User: This 89-residue minibinder is the starting design against a chorismate mutase from Hyphomicrobiales. How does it sit on its target?

Target: MADTPPNPQRLTELRAKIDAIDESMHGLLMQRAGVIDELIRIKGADRARGAAFRPGREAQMMQVLAERHRGSVPLSMIVHVWREIISTFTFMQAPYRVHLAKGDAPGTMRDMVRYQFGFTVEIVAHEDAPSAMAAAGGEANALAVVPLDGAGIWWNGLEAGKGLSVMARLPIAEVPFATVDAFVLAPPLSDPVPFDLRLYTGIVDRPGALEGWRGGHVIAPGGGDDRTLIAIPSGGSAPSGLLDIRAAGGYFAPATSTDTKR

Starting design: SKLPESIFKLAKENGIDLLSNEKEAVIDLPAGLISEPVRSLEEFKKVMLKGEDSPEVKKLKKVVLEIVEELDEKGFKFTVYSSAPPPDV

The predicted pose of the binder on its target:
């Protein structure tokens, strides 16, 4: 016989607490925007302008969220909220667009880009990776997002420091819709990034050239004139059978993974 | 054929990313030191002769030169680049 109905005044009190929390959250976001406004003024006074992408800082923020996270709210929702905040305030500092290669799962690719970049940033869709990369390379501060397994060997032309290179691998969190590996390609960054995994390409000129190599792993095999794409963790080494090695950027391990080697 | 561990330690202590195998190496320099990839000791020395460096940059250039000299002496094919080159090419 515990059939006492909920106290109506208790429900009113809980709603008032929620309203106060919501007001506080909104106030903190406006305060954060004020800090970004000041950064924009300072950068304008120095006349230095460039891409405002800070993938190392972003990964650190996601790691802190994952370590602090508790309770019943899905971590993937918290990660997305922070992605919306980060991407919007990065856009305010230096406007940019995302050139998306559709691949075999165009809806999934679009969902992955919106999860990462939010809804302030414009997406321009392209049929394939070479088209998305060409458009991004011809536009200031633009990004390309390409699927790993799409048409074209998109990593063949990458040379870090001269054009587009990888700055992220998607998804950055475990989410049910993210059934495709994708890579974010960016123009040269303002600062070096201590990626969890650094990417390189090179020529493999014989079968089995990478057998026994344990200093990293193959992302995508090459062959003939097509380059092999490899990932190297900190302290790793290049395989003996890889020739004409070129740096291609890097990425951070997903925020919800405790195994950073994947 | 292998680089001494002291070279890898030197690179790490100075924020220089050094990847190698037995034949090749790739070096990512801190921001602003180099605008184009460089593939020989002679070319690297020419780039490093630009004369208006802070004391911190001079020290860093000496460290990188030591690494590149070791690579050249051991006959490595190498590339020195920056993932964060100067904004004006």
């Amino acid at each position: 016989m515990a059939d006492t109905p909920p106290n109506p005044q208790r429900l009113t009190e809980l709603r008032a607490k929620i309203d106060a929390i919501d007001e506080s959250m909104h106030g903190l976001l406006m305060q954060r925007a004020g800090v970004i406004d000041e950064l924009i003024r300072i950068k304008g006074a120095d006349r230095a302008r460039g891409a405002a992408f800070r993938p190392g800082r972003e990964a650190q923020m996601m790691q802190v969220l994952a370590e602090r996270h508790r309770g019943s709210v899905p971590l993937s929702m918290i990660v997305h909220v922070w992605r919306e905040i980060i991407s919007t305030f990065t856009f305010m500092q230096a406007p940019y667009r995302v050139h998306l290669a559709k691949g075999d799962a165009p809806g999934t690719m679009r969902d992955m880009v919106r999860y990462q970049f939010g809804f302030t940033v414009e997406i321009v869709a392209h049929e394939d990776a070479p088209s998305a990369m060409a458009a991004a390379g011809g536009e200031a501060n633009a990004l390309a997002v390409v699927p790993l397994d799409g048409a074209g060997i998109w990593w063949n032309g990458l040379e870090a420091g001269k054009g587009l290179s990888v700055m992220a691998r998607l998804p950055i969190a475990e989410v049910p819709f993210a059934t495709v590996d994708a890579f974010v390609l960016a123009p040269p960054l303002s600062d070096p990034v201590p990626f969890d995994l650094r990417l390189y390409t090179g020529i493999v000129d014989r079968p089995g050239a990478l057998e026994g190599w344990r200093g990293g792993h193959v992302i995508a095999p090459g062959g003939g004139d097509d380059r092999t794409l490899i990932a190297i963790p900190s302290g790793g080494s290049a395989p003996s059978g890889l020739l004409d090695i070129r740096a291609a950027g890097g990425y951070f391990a997903p925020a919800t993974s405790t195994d950073t080697k994947r | 054929s292998k680089l001494p561990e002291s070279i890898f330690k030197l690179a790490k202590e100075n924020g220089i990313d050094l990847l190698s195998n037995e034949k090749e190496a790739v070096i990512d320099l801190p921001a602003g030191l180099i605008s184009e990839p460089v593939r020989s000791l002679e070319e690297f020395k020419k780039v490093m002769l630009k004369g208006e460096d802070s004391p911190e940059v001079k020290k860093l250039k000496k460290v990188v030169l030591e690494i590149v000299e070791e690579l050249d002496e051991k006959g490595f094919k190498f590339t020195v680049y920056s993932s964060a080159p100067p904004p004006d090419v």

Advisor: Every structure and binding change described here is a computed prediction, not an observation.

On the binder's first strand, L19 nestles against target Y200, I232, S237 and A238, while S20 shares a backbone hydrogen bond with target A238. On the second, E24 hydrogen-bonds to the target backbone at D244 and I245, and V26 rests on target Y200 and I245. On the third, Y81 covers target A160 and A247, ahead of a loop where A84 and P85 meet target P188, D191 and P192.

Salt bridges link binder D17 and D28 to target R198, binder R39 to target E159, and binder K77 to target D244.

User: Call the best design so far the parent. If we introduce Y81->V, should we expect the binder to improve?

Advisor: No, expect no meaningful change. The smaller valine still touches target A160 but not A247, suggesting that the aromatic ring is dispensable. Elsewhere, binder P85 gains contact with target L189 and S190, while binder D28 and A84 lose their links to target R198 and D191, respectively. The starting design remains the parent.

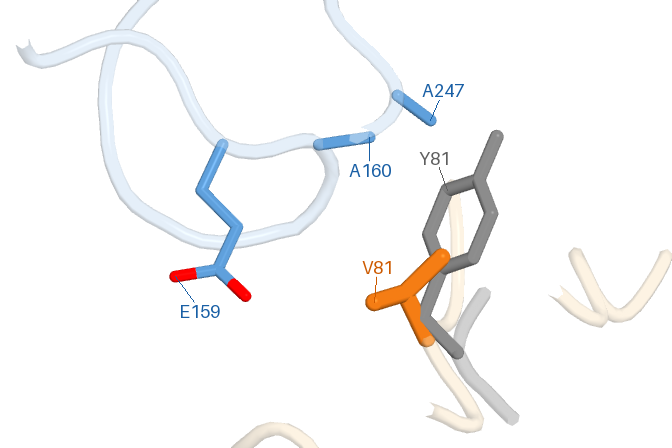
Y81->V, with the old side chain in gray, the new one in orange, and target E159, A160 and A247 in blue. Throughout, dashed lines are the polar contacts of just the one model drawn; the discussion ignores those that don't recur across predictions.

User: How should Y81->V/S83->N rank against the parent?

Advisor: Above it in predicted binding, so both changes carry forward. Binder S83 only grazes target L189 and P192, whereas N83 forms a backbone hydrogen bond with L189. Binder V81 now just brushes target A160 and A247. Since valine alone makes no clear difference, asparagine probably supplies the gain in this pairing, perhaps by favoring a loop shape that aligns the two backbones.

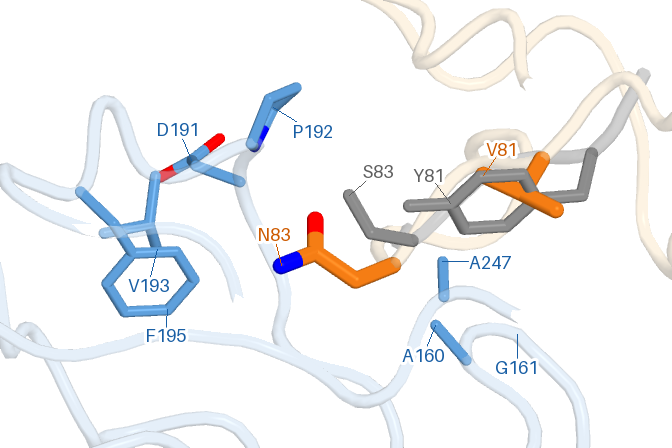
Y81->V/S83->N with target A160, G161, D191, P192, V193, F195 and A247.

User: Does the E24->S design hold on to the target more tightly?

Advisor: Seemingly not; its predicted grip stays similar, and the parent stands. Serine keeps the strand's contact and hydrogen bond with target I245 but gives up L243 and D244. Binder S20 and N21 also lose target A238. New contacts from binder K23, V26 and P37 to target L243, R246 and G161 may compensate.

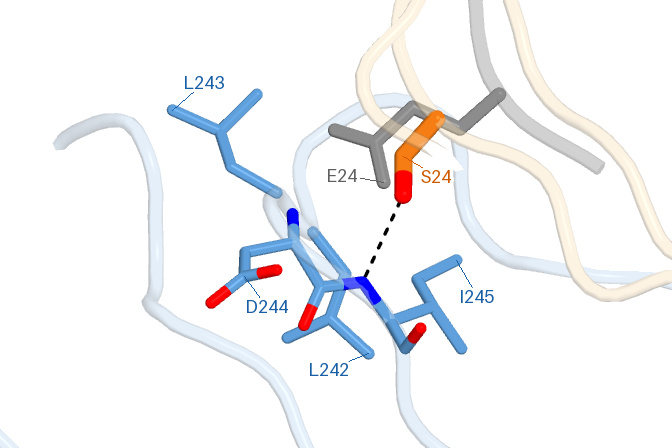
E24->S beside target L242, L243, D244 and I245.

User: Is it fair to say that E24->D/L33->I outperforms the parent?

Advisor: No, it is predicted to underperform by a wide margin and is dropped. In the parent, E24 holds the target backbone around I245, while loop residue L33 has no stable contact. The new design cannot be placed reliably on the target, so there are no new contacts to explain the decline, and neither change can be blamed alone.

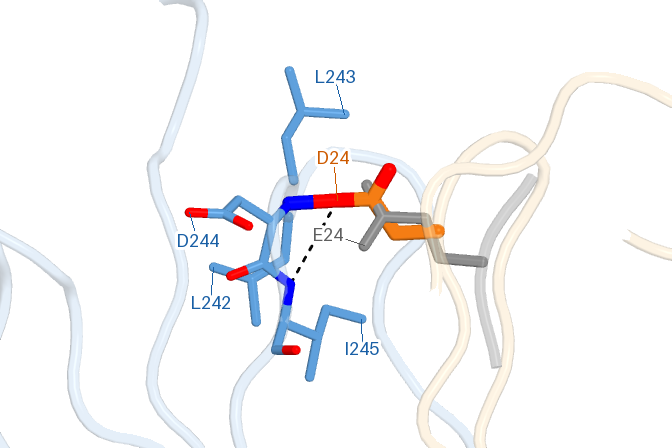
The E24->D change with target L242, L243, D244 and I245.

User: Does D28->E bind the target more tightly than the parent does?

Advisor: No, about as tightly, according to the prediction. The longer acid on the second strand keeps the salt bridge to target R198, adds a hydrogen bond to Y200 and reaches A247, while binder A84 loses target D191. The added contacts bring no clear benefit, and the parent stays.

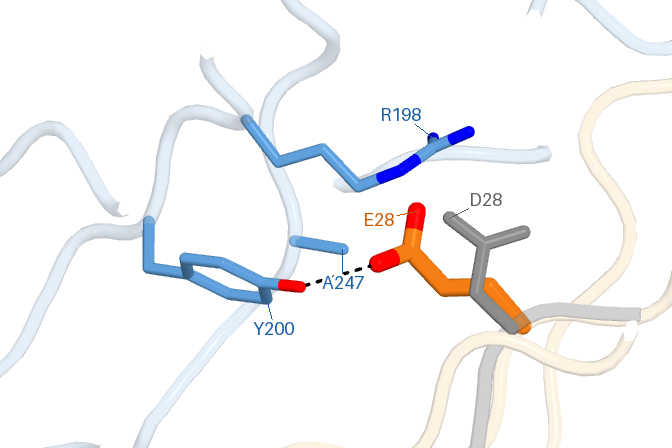
D28->E near target R198, Y200 and A247.

User: Compared with the parent, has binding improved with A84->G?

Advisor: No, predicted binding declines, so alanine stays. Its methyl group lies against target D191 and P192, whereas glycine only skims P188 and L189. The backbone bond from binder N83 to target L189 also disappears, although binder V81 and P85 pick up target A160 and S190. Glycine probably leaves the loop too flexible and with too little to pack against the target.

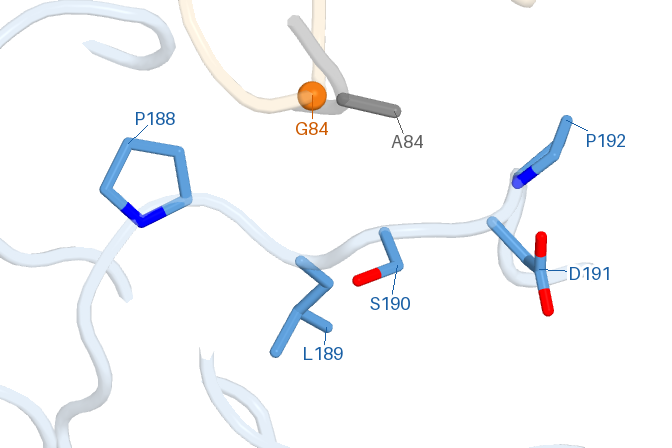
A84->G beside the target loop from P188 to P192.

User: If we introduce K77->E/N83->L, should we expect an improvement?

Advisor: No, expect a large decline; neither change is kept. Binder K77 pairs with target D244, but E77 has no lasting contact, plausibly because the two acids repel. Binder L83 keeps the backbone bond to target L189 and touches A160 and G249, yet its neighbor A84 leaves target D191 and P192. The charge reversal, the loop rearrangement or both could be responsible.

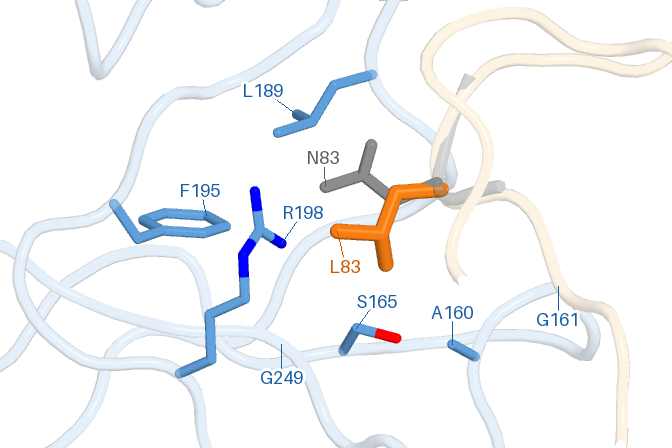
The N83->L change among target A160, G161, S165, L189, F195, R198 and G249.

User: Where should R39->Q rank against the parent?

Advisor: Below it in predicted binding, so arginine stays. Neutral glutamine cannot replace the salt bridge to target E159 and finds no steady partner, suggesting that this loop position benefits from positive charge. Farther away, binder S20 loses its bond to target A238 and binder E24 its packing against target I245, though binder P85 gains target G50.

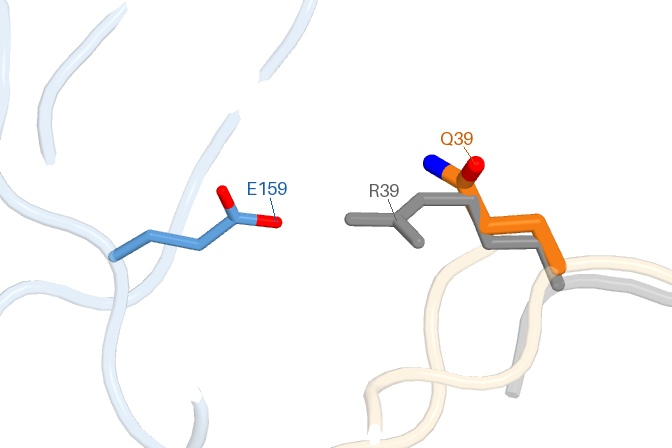
R39->Q with target E159.

User: Does the A84->L design hold on more tightly?

Advisor: Seemingly yes; its predicted grip is tighter, and it becomes the parent. Leucine meets the same target residues as alanine, D191 and P192, with more nonpolar surface to offer. Around it, binder S82 gains a backbone hydrogen bond with target G161, and binder V81 and P85 reach target A160 and R49. Together with the glycine result, this suggests that bulk here helps seat the whole loop.

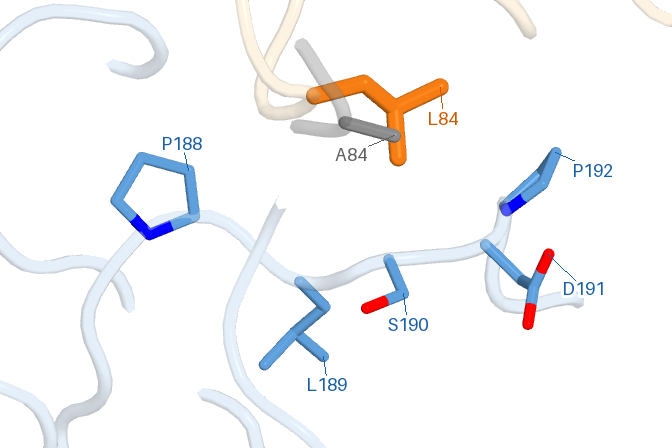
A84->L beside target P188, L189, S190, D191 and P192.

User: On this new parent, is it fair to say that E24->S comes out ahead?

Advisor: No, it is predicted to underperform, and glutamate stays. Serine preserves the contacts with target L243 and I245 and the hydrogen bonds to the D244 and I245 backbone, so the local contacts do not explain the result. Binder S20 and N21 again lose target A238, which may matter more here, despite new contacts from binder V26 and K77 to target R246 and D244. A change tolerated in one parent can be costly in another.

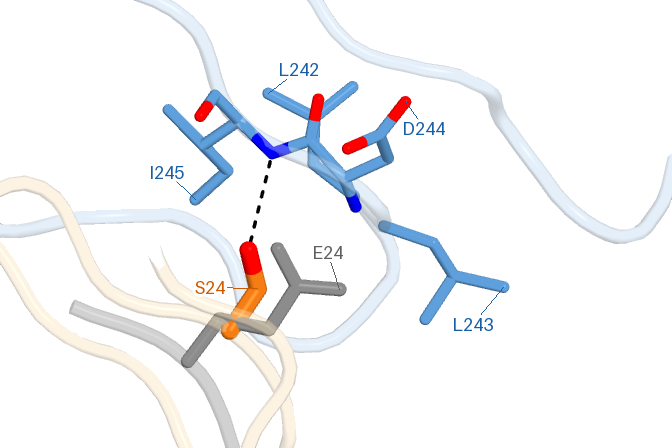
E24->S with the target stretch from L242 to I245.

User: Does A31->P bind more tightly than the parent?

Advisor: No, far less tightly in the prediction, so it is discarded. Binder A31 has no stable target contact in this parent, and proline only grazes target L189. The losses lie in another binder loop: S82 and N83 lose their backbone bonds to target G161 and L189, and L84 loses target D191. Proline's rigid ring may distort its own loop and displace that one indirectly.

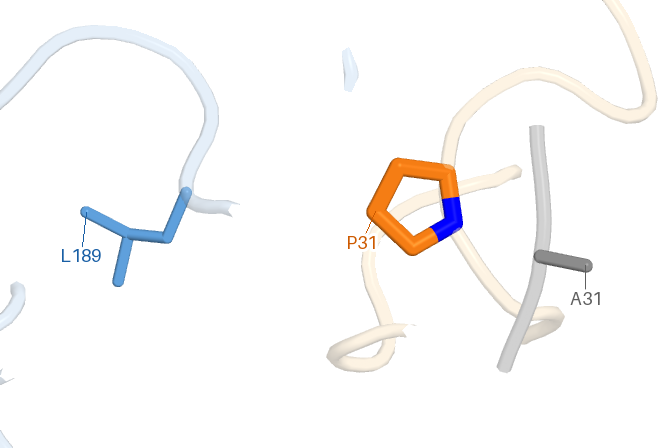
A31->P near target L189.

User: Compared with the current parent, does D28->E improve binding?

Advisor: Yes, predicted binding improves, and the change carries forward. Here binder D28 hardly reaches target R198 or A247. Glutamate, one methylene longer, restores the salt bridge to R198, and binder N83 gains contact with target A160. In the earlier parent aspartate already makes that bridge, which may be why the extra reach pays only now.

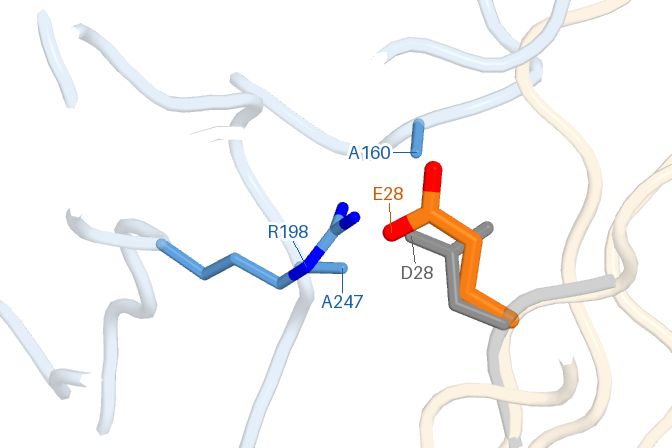
D28->E with target A160, R198 and A247.

User: If we introduce D17->M, should we expect the binder to improve?

Advisor: No, expect a steep decline, leaving the parent in place. Methionine still lies against target R198 but cannot form aspartate's salt bridge. The bridge from binder D88 to target R49 also goes, and new packing and hydrogen bonding between binder E28 and target Y200 do not make up the loss. Position 17 appears to need charge as well as contact.

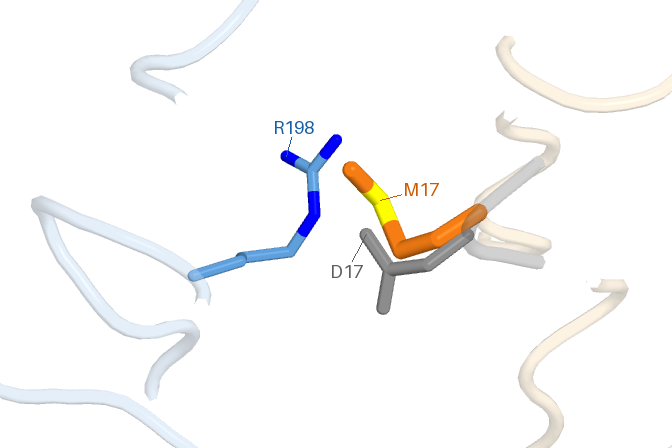
D17->M beside target R198.

User: How should E22->R rank against the parent?

Advisor: Below it in predicted binding, so glutamate is retained. In the loop between the binder's first two strands, E22 hydrogen-bonds to target S240, while arginine makes no persistent contact. Losing a good hydrogen-bond acceptor is a plausible cause.

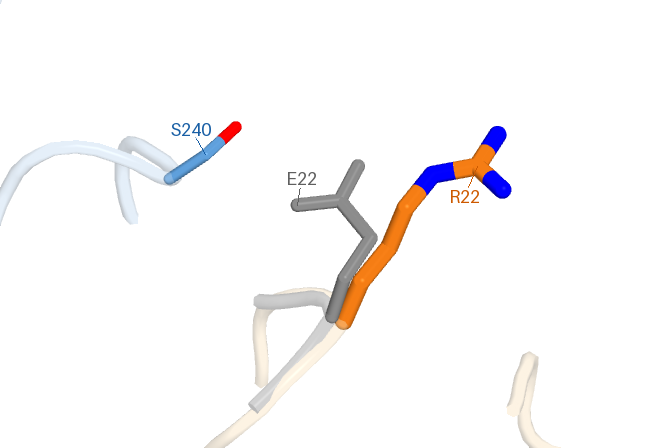
E22->R near target S240.

User: Which design is best overall?

Advisor: The one carrying D28->E/Y81->V/S83->N/A84->L. It is predicted to bind far better than the starting design, with a confidently modelled interface.

Final design: SKLPESIFKLAKENGIDLLSNEKEAVIELPAGLISEPVRSLEEFKKVMLKGEDSPEVKKLKKVVLEIVEELDEKGFKFTVVSNLPPPDV

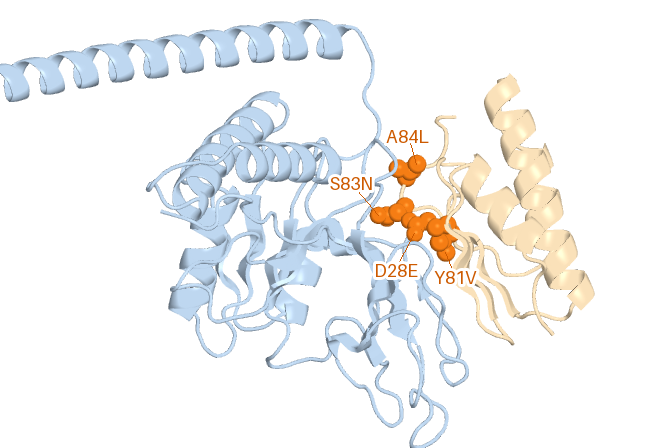
The whole final complex, with the target in pale blue, the binder in pale orange, and side chains that differ from the start as orange spheres.

User: What does this target want from a binder?

Advisor: The predictions favor complementary charges: acids at binder 17 and 28 that can reach target R198, and bases at binder 39 and probably 77, facing target E159 and D244. Nonpolar binder L19 and V26 cover the patch around target Y200, though neither is varied here. Glutamate suits binder 22 and 24, which hydrogen-bond to target S240 and the D244 and I245 backbone.

They also favor a well-seated loop at binder 82 to 84, with backbone bonds to target G161 and L189, asparagine at 83, and a larger nonpolar side chain at 84 against target P192. Valine suffices at binder 81.

They argue against removing or reversing the paired charges, shortening binder E24, or placing arginine at 22, glycine at 84 or proline at 31. Each change is best judged in its own parent, since its predicted effect can depend on the rest of the design.